# A nanobody against the mRNA interferase YoeB

A glutamate on a helix marks this site on mRNA interferase YoeB from Candidatus Daviesbacteria, offering hydrogen bonds beside a hydrophobic patch and a strand. All structures and binding outcomes here are computed, and none is measured.

Target sequence: MKPMRPKQILYTSHFLRQIKKIPGEEKKLLGKFEKIFRQDCFDCRLKTHKLSGKLDGFWACSVSYKTRILFEVGKDNVVTLNDIGSHDIYK

Starting nanobody: EVQLVESGGGLVKPGGSLRLSCAASGFTISDYALAWFRQAPGKEREFVSAIYVLGSTEYADSVKGRFTISRDNAKNSLYLQMNSLRAEDTAVYYCAAKPARSSYDWNDGDVVWGQGTLVTVSS

Predicted complex (target, then binder):
């Protein structure tokens, strides 16, 4: 996929509530994720892929083996982080 | 009242160090992107460093390796550790906070600015 540097990253209220539930040991992984994501949200290390079905129009990427982030790319490369979780957020 | 208050500025010799503090009141910094800017006399305000919502950091090229941004959510405070200071680092330093849910950049009206603290690097 072509590199894409987000112009801005928005964090929904839902996303902000969910990150407070993330264990403290994973918080440095969130920082590493954010640094890569700010440079290129399609960086291969993030395993970013487009979703289909109910989640058509959304993307998913990895913070860790168990933790995923759901996001969307809007006009002018404004990216919105919608959800984070260890469950099937793809449903 | 929503407020940011900087402290820790002063006079220091080249090669010296200072630690700036920025205390927030009236809001909780954990849901904000936080930054330091500086303005030297006769110059435009310039970006120094930011720490983003998930903990990633960014530095202007002129300060990389010398300055370290950090925050302490429990103390509701932002810090800038400045090492190997040079004369060109002389400026008023401002802290800034931007809500994580805002769709705008640092030039937007929803940014909270501090009053500034003066750093002078001179022999």
């Amino acid at each position: 996929m072509k590199p894409m540097r987000p112009k801005q990253i928005l964090y929904t209220s839902h996303f902000l509530r969910q990150i407070k539930k993330i264990p403290g040991e994973e918080k440095k992984l969130l920082g590493k994720f954010e640094k890569i994501f700010r440079q290129d949200c399609f960086d291969c290390r993030l395993k970013t892929h487009k979703l289909s079905g109910k989640l058509d129009g959304f993307w998913a990427c990895s913070v860790s083996y168990k933790t995923r982030i759901l996001f969307e790319v809007g006009k002018d490369n404004v990216v919105t982080l919608n959800d984070i979780g260890s469950h099937d957020i793809y449903k | 009242e929503v407020q940011l208050v900087e402290s820790g500025g002063g006079l220091v010799k080249p090669g010296g160090s200072l630690r700036l503090s920025c205390a927030a009141s009236g809001f909780t910094i954990s849901d904000y992107a936080l930054a330091w800017f500086r303005q030297a006399p006769g110059k435009e305000r310039e970006f120094v460093s930011a720490i983003y919502v998930l903990g990633s950091t960014e530095y202007a090229d002129s300060v990389k390796g010398r300055f370290t941004i950090s925050r302490d959510n429990a103390k509701n405070s932002l810090y800038l550790q400045m090492n190997s200071l040079r004369a060109e680092d002389t400026a008023v330093y401002y802290c800034a906070a931007k809500p994580a849910r805002s769709s705008y950049d640092w030039n937007d009206g929803d940014v909270v600015w501090g009053q500034g603290t003066l750093v002078t690097v001179s022999s």

Numbering is sequential along each chain, not by an antibody scheme. That glutamate, target Glu34, hydrogen-bonds with Leu54, Gly55 and Ser56 in the binder's CDR2 loop. Leu54 also nestles against target Tyr11, Phe15, Ile19, Leu30 and Phe33, while the binder's CDR3 loop follows the strand from Gln8 to Tyr11. This design is the current lead until a mutant improves on it.

## Ser56 to Thr, Ser102 to Gly, Ser103 to Leu

How does this mutant's affinity compare with the current lead's?

Result: It is predicted to fall far short. Binder Ser56 originally hydrogen-bonds with target Glu34, and Ser103 with target Gln8. The mutant cannot be placed reliably, so its contacts are unknown.

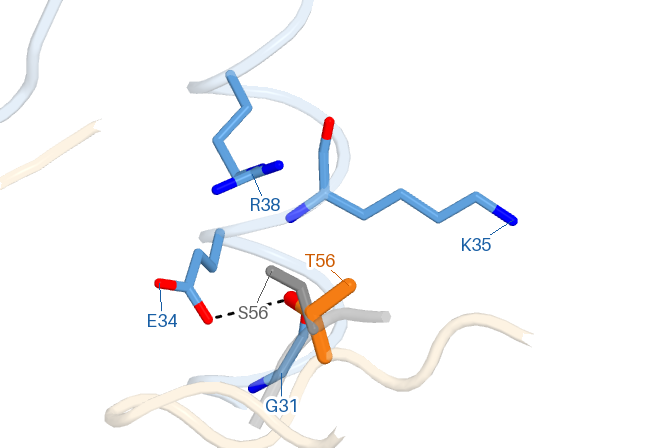
Ser56 to Thr, old side chain gray and new orange, with target Glu34 and Lys35 in blue. Each close-up shows one of several predicted models, with close polar atoms joined by dashes; the description keeps to bonds found in a majority of the models.

## Tyr52 to Asn, Val53 to Leu, Ser102 to Met, Asp105 to Thr

What is the consequence for binding?

Result: Greatly reduced predicted binding. In the current lead, Tyr52 rests against target Arg38 and Val53 against target Tyr11. Reshaping both may spoil the fit, but no trustworthy complex emerges.

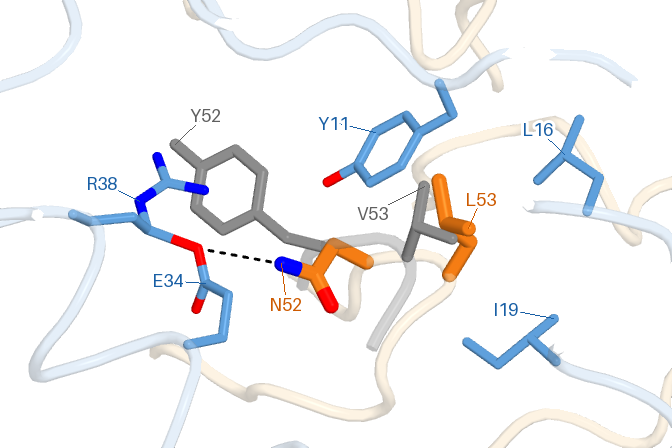
Val53 to Leu and Tyr52 to Asn, with target Tyr11 and Arg38.

## Tyr52 to Leu, Ser56 to Asp, Ser102 to Gly

Do these mutations leave binding unchanged?

Result: No, predicted binding goes down. Binder Asp56 gains salt bridges to target Lys35 and Arg38 but loses serine's side-chain hydrogen bond to Glu34. Neighbouring carboxylates may repel, though the other mutations could contribute.

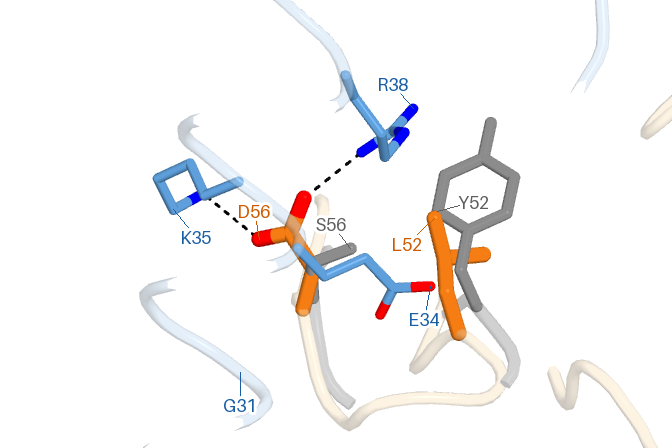
Ser56 to Asp and Tyr52 to Leu, with target Glu34, Lys35 and Arg38.

## Val53 to Tyr, Ser56 to Glu, Glu58 to Gln

How does this mutant compare with the current lead?

Result: Its computed affinity is far lower. No dependable pose is found. Binder Gln58 lacks the charge for the salt bridge to target Arg38, and binder Glu56 may repel target Glu34.

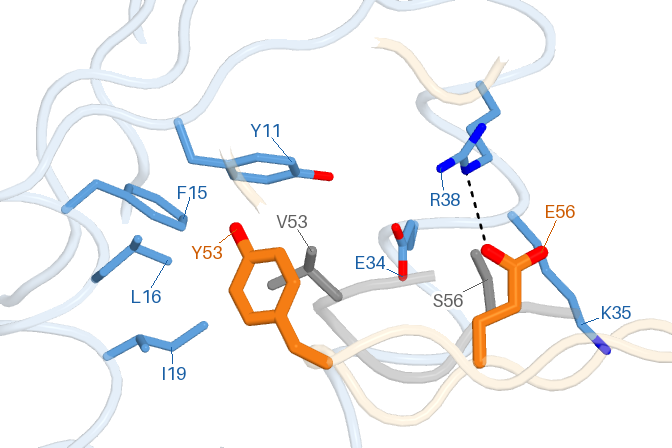
Ser56 to Glu and Val53 to Tyr, with target Tyr11 and Glu34.

## Gly55 to Thr, Arg101 to Asn, Ser103 to Glu

What happens to binding?

Result: Essentially unaltered predicted binding, so the current lead stays. Binder Thr55 keeps the backbone hydrogen bond to target Glu34. Binder Asn101 gives up arginine's packing against target Ser13 and Leu16, suggesting that it is dispensable.

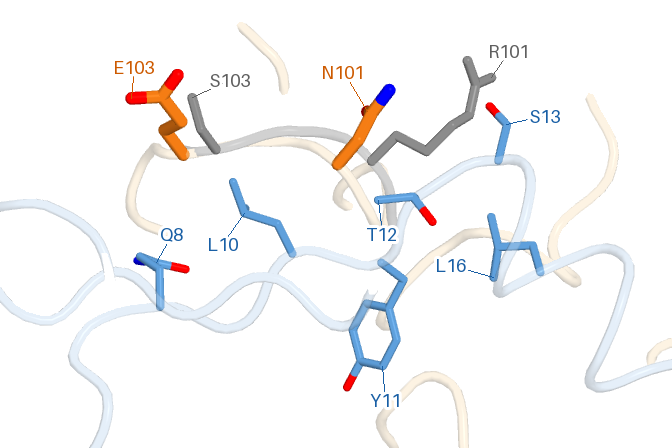
Arg101 to Asn and Ser103 to Glu, with target Leu10, Ser13 and Leu16.

## Asp31 to Tyr, Val53 to Ile, Leu54 to Val, Thr57 to Glu

Does binding stay the same?

Result: No, predicted binding drops sharply. Binder Leu54 reaches into the target's hydrophobic patch, where valine may be too short. With several mutations and no reliable placement, the cause remains uncertain.

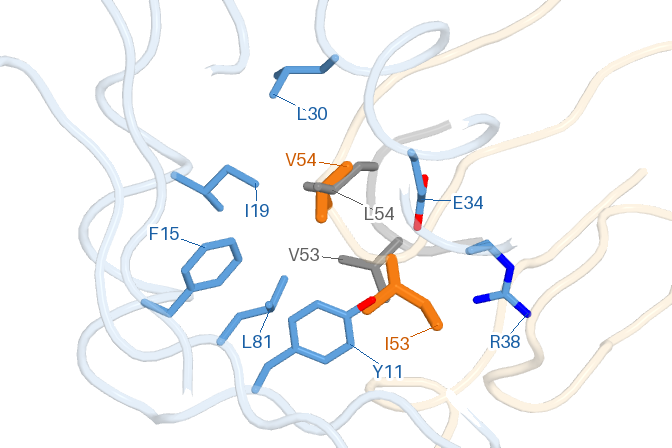
Leu54 to Val and Val53 to Ile, with target Tyr11, Phe15 and Ile19.

## Leu54 to Tyr, Ala100 to Leu, Ser102 to Trp

How does this mutant fare against the current lead?

Result: It trails badly in predicted affinity. Larger side chains may crowd the target's hydrophobic patch and Leu16, where binder Leu54 and Ala100 sit. The new contacts are unresolved.

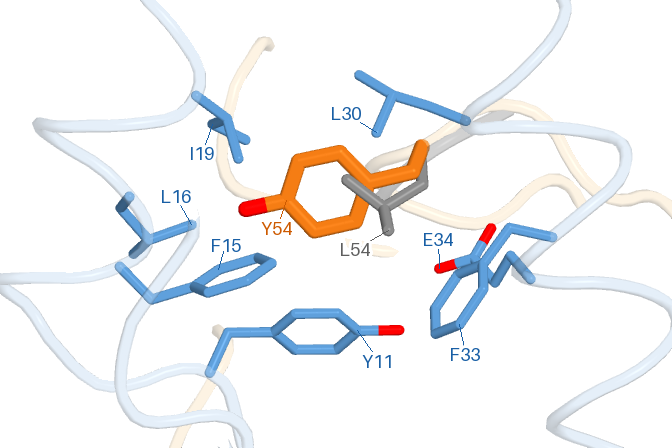
Leu54 to Tyr, overlaid on the earlier pose, with target Phe15 and Phe33.

## Tyr52 to Val, Leu54 to Tyr, Ser56 to Leu, Ser103 to Phe

What is the effect on binding?

Result: Much weaker modelled binding. Binder Leu56 has no hydroxyl to offer target Glu34, and tyrosine again replaces binder Leu54. Either could matter, but no credible complex distinguishes them.

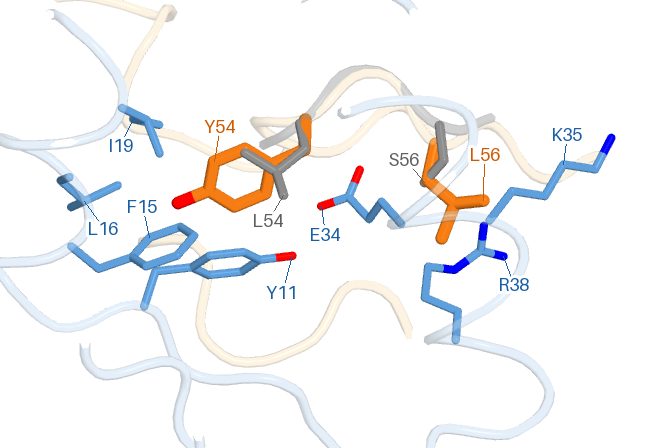
Leu54 to Tyr and Ser56 to Leu, overlaid on the earlier pose, with target Phe15 and Glu34.

## Lys98 to Ser, Ala100 to Gly, Ser102 to Thr

Is binding unchanged?

Result: No, predicted binding goes up, and this becomes the current lead. Binder position 100 loses its backbone hydrogen bond with target Tyr11. Binder Thr102, where serine made only glancing contact, pairs backbones with target Ile9 and packs against Tyr11. Flexible glycine may let the loop settle differently along the strand. Binder position 98 has no lasting contact either way.

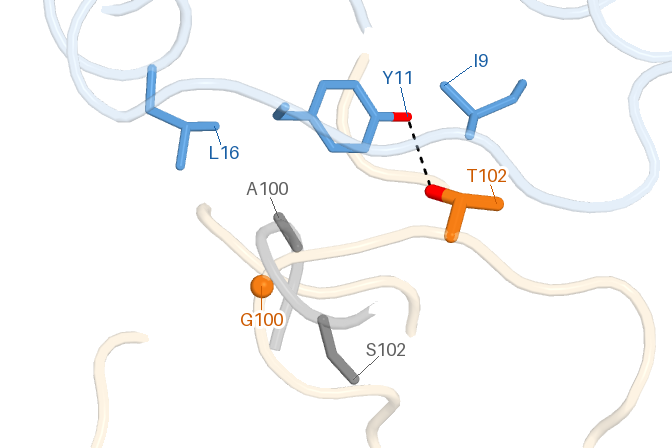
Ala100 to Gly and Ser102 to Thr, with target Ile9 and Tyr11.

## Gly55 to Gln, Ser56 to Thr, Gly100 to Ser

How does affinity compare with the current lead's?

Result: It is predicted to fall far short. Binder Gly55 and Ser56 both hydrogen-bond with target Glu34, and added bulk might disturb that turn. The mutant's pose is too uncertain to tell.

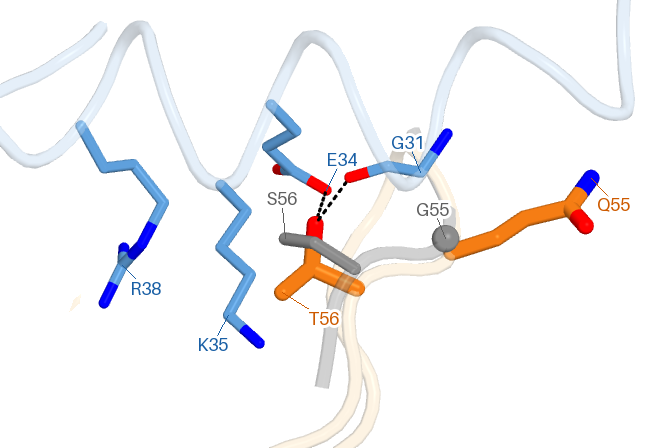
Ser56 to Thr and Gly55 to Gln, with target Gly31 and Glu34.

## Tyr52 to Arg, Leu54 to His, Gly100 to Glu, Ser103 to Thr

What do these mutations do to binding?

Result: Greatly reduced predicted binding. No convincing pose emerges. Binder Arg52 may repel target Arg38, which tyrosine packs against, and polar histidine may suit the hydrophobic patch poorly.

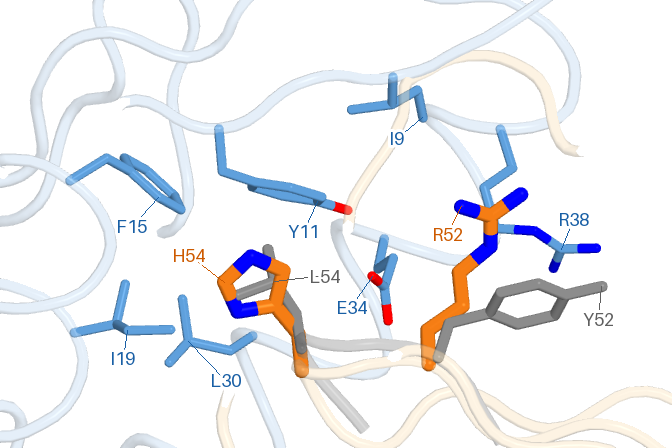
Leu54 to His and Tyr52 to Arg, overlaid on the earlier pose, with target Phe15 and Arg38.

## Tyr52 to Arg, Leu54 to His

Does this pair alone leave binding unchanged?

Result: No, computed binding falls steeply, again without a settled pose. Replacing these CDR2 packing residues is damaging even with CDR3 untouched, although their separate effects remain unknown.

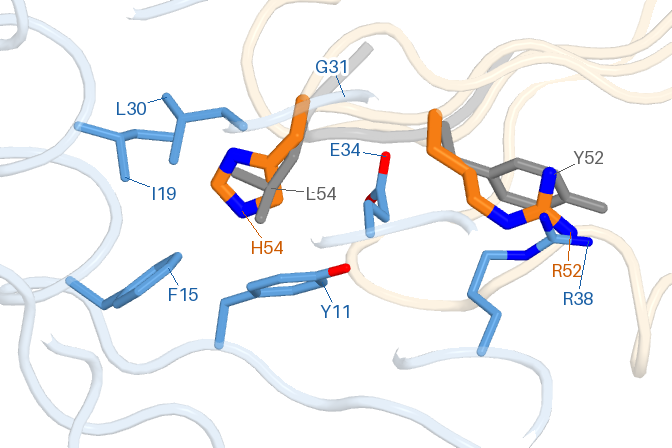
Leu54 to His and Tyr52 to Arg, overlaid on the earlier pose, with target Leu30 and Arg38.

## Val53 to Ile, Leu54 to Tyr, Glu58 to Gln, Arg101 to Trp

Where does this mutant stand against the current lead?

Result: Far behind in expected affinity. The binder loses both the leucine serving the hydrophobic patch and the charge pairing with target Arg38. Both are plausible causes, but its placement is unreliable.

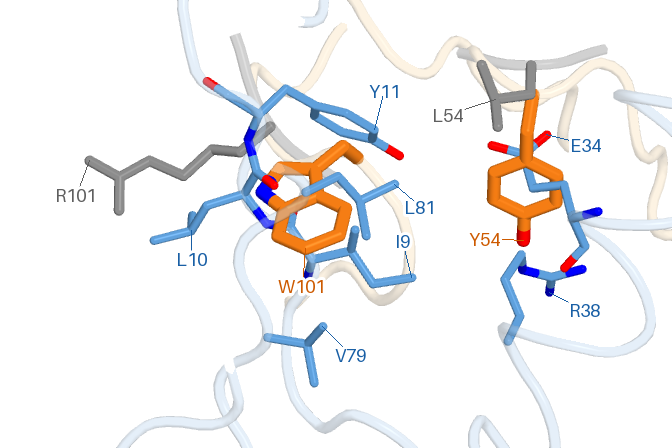
Leu54 to Tyr and Arg101 to Trp, overlaid on the earlier pose, with target Leu10 and Glu34.

## Leu54 to Asn, Glu58 to Trp, Gly100 to Leu

What follows for binding?

Result: Much weaker predicted binding. Binder Asn54 is probably too polar for the patch, and Trp58 cannot form a salt bridge with target Arg38. The new contacts cannot be assigned.

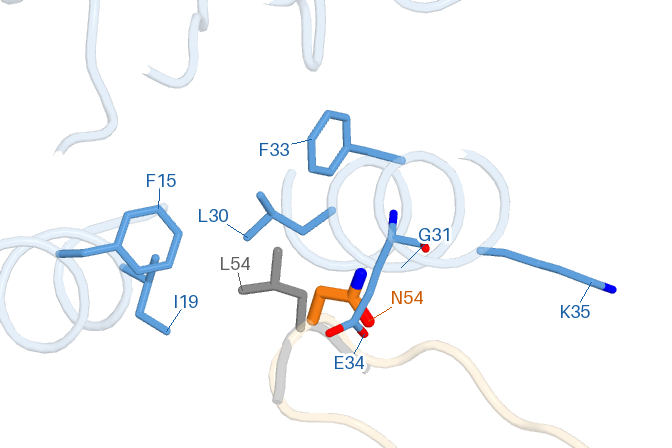
Leu54 to Asn, overlaid on the earlier pose, with target Phe15 and Leu30.

## Glu58 to Asp, Arg101 to Gly, Asp105 to Ser, Asn107 to Gly

Does binding stay as it is?

Result: No, predicted binding rises, making this the current lead. Binder Asp58 keeps the salt bridge to target Arg38, while Gly101 trades packing against target Leu10 for backbone pairing with Ile9. Binder Thr57 and Thr102 gain hydrogen bonds to target Lys35 and Lys7 respectively, perhaps outweighing lost packing between binder Tyr104 and target Arg38. Binder positions 105 and 107 make no persistent contact.

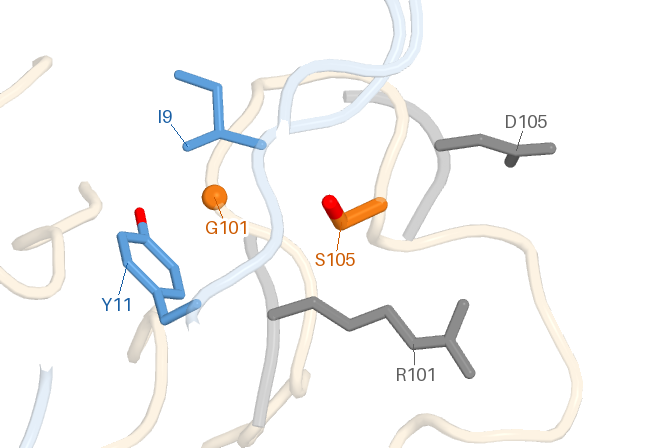
Arg101 to Gly and Asp105 to Ser, the old binder overlaid on the new pose, with target Ile9 and Tyr11.

## Ala33 to Ser, Tyr104 to Glu

How does this mutant compare with the current lead?

Result: It is predicted to outperform the current lead, and replaces it. Binder position 104 shifts its packing from target Arg5 to Lys7, a basic stretch that may welcome glutamate. Binder Gly101, Thr102 and Ser105 gain hydrogen bonds to target Gln8. Binder Ser33 makes no stable contact but could act indirectly.

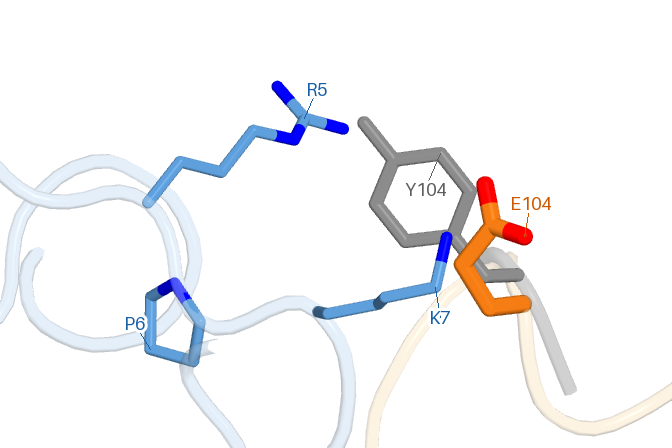
Tyr104 to Glu, with target Arg5, Pro6 and Lys7.

## Ser33 to Ala, Val53 to Ile, Gly101 to Ser, Ser105 to Asp

What is the consequence for binding?

Result: Greatly reduced predicted binding. Binder positions 101, 102 and 105 lose hydrogen bonds to target Gln8, position 53 its bond to target Glu34, and Asp31 its salt bridge to target Lys20. New links from binder Ser101 to target Tyr11 and binder Glu104 to target Arg5 apparently cannot compensate.

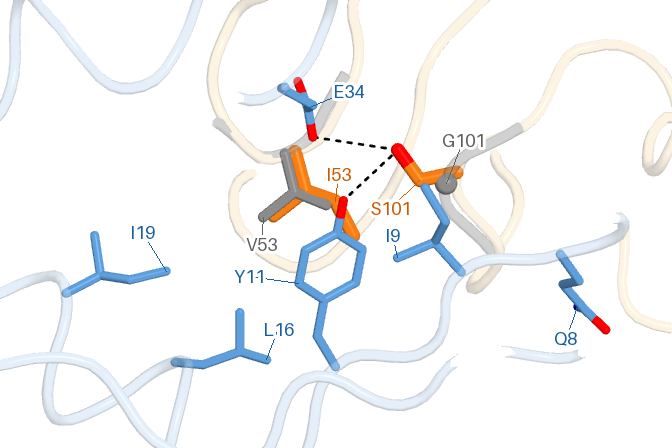
Gly101 to Ser and Val53 to Ile, with target Gln8, Tyr11 and Glu34.

## Leu54 to Ile, Asp58 to Glu, Pro99 to Phe, Glu104 to Trp

Is binding left unchanged?

Result: No, modelled binding drops sharply. Isoleucine branches closer to the backbone than leucine and may fit the target's patch poorly. With no dependable pose, the bulky CDR3 replacements are equally suspect.

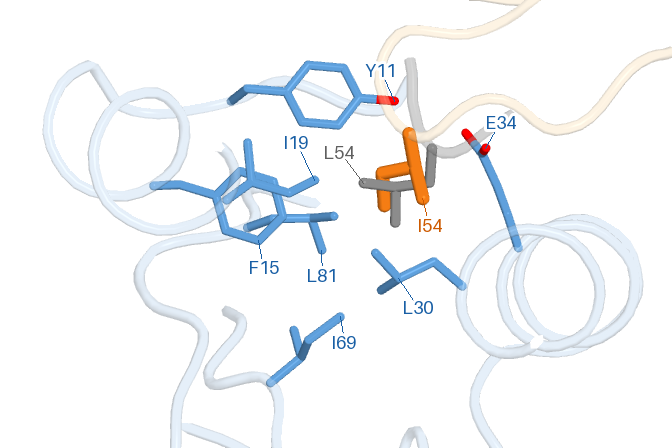
Leu54 to Ile, with target Phe15, Ile19 and Leu30.

## Pro99 to Lys, Gly100 to Ala, Gly101 to Ser

How does this mutant fare against the current lead?

Result: It falls short in predicted affinity. Binder Ala100 gains packing against target Gln8, and Ser101 hydrogen-bonds with target Tyr11. However, binder positions 101, 102 and 105 again lose bonds to target Gln8, and the salt bridge to target Lys20 disappears, which may explain the decline.

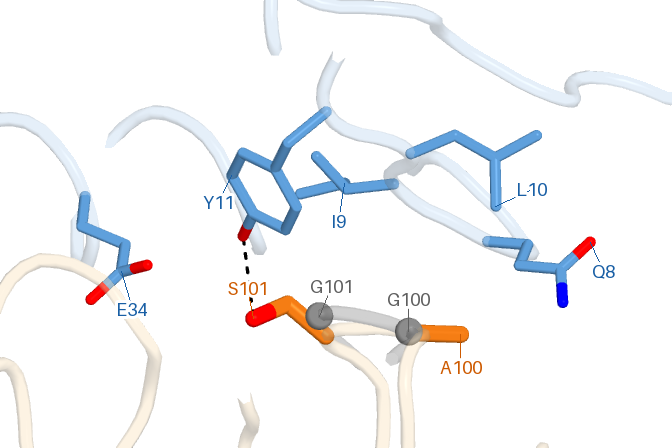
Gly101 to Ser and Gly100 to Ala, with target Gln8 and Tyr11.

## What the target asks of a binder

The best design is the lead established by Ala33 to Ser and Tyr104 to Glu, with far better predicted binding than the start. It also carries Glu58 to Asp, Lys98 to Ser, Ala100 to Gly, Arg101 to Gly, Ser102 to Thr, Asp105 to Ser and Asn107 to Gly.

Final nanobody: EVQLVESGGGLVKPGGSLRLSCAASGFTISDYSLAWFRQAPGKEREFVSAIYVLGSTDYADSVKGRFTISRDNAKNSLYLQMNSLRAEDTAVYYCAASPGGTSESWGDGDVVWGQGTLVTVSS

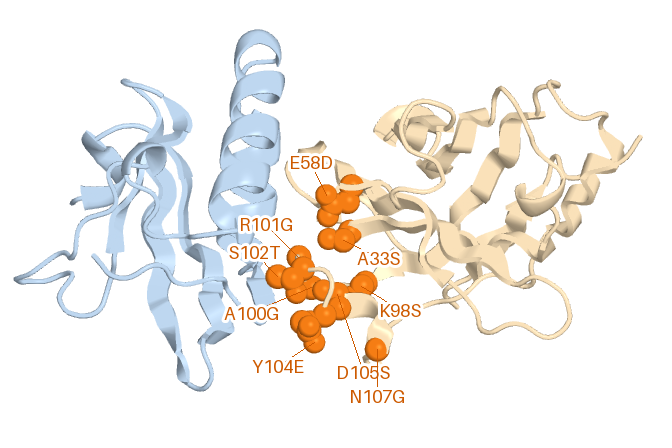
The final complex, target pale blue and binder pale orange, with side chains that differ from the start as orange spheres.

In CDR2, the predictions favor Leu54 in the hydrophobic patch, Ser56 bonding with target Glu34, and an acid at position 58 for target Arg38, supported by packing from binder Tyr52 and Val53. In CDR3, they favor glycines at 100 and 101 with small polar Thr102 and Ser105, a combination that hydrogen-bonds along target Lys7 to Ile9. Binder Asp31 and Glu104 place acids beside target Lys20 and Lys7.

The predictions discourage replacing binder Leu54 or Ser56, neutralising position 58, or trading hydrogen bonds to target Gln8 for extra packing. Every mutant combines mutations, so these preferences for individual positions remain inferences.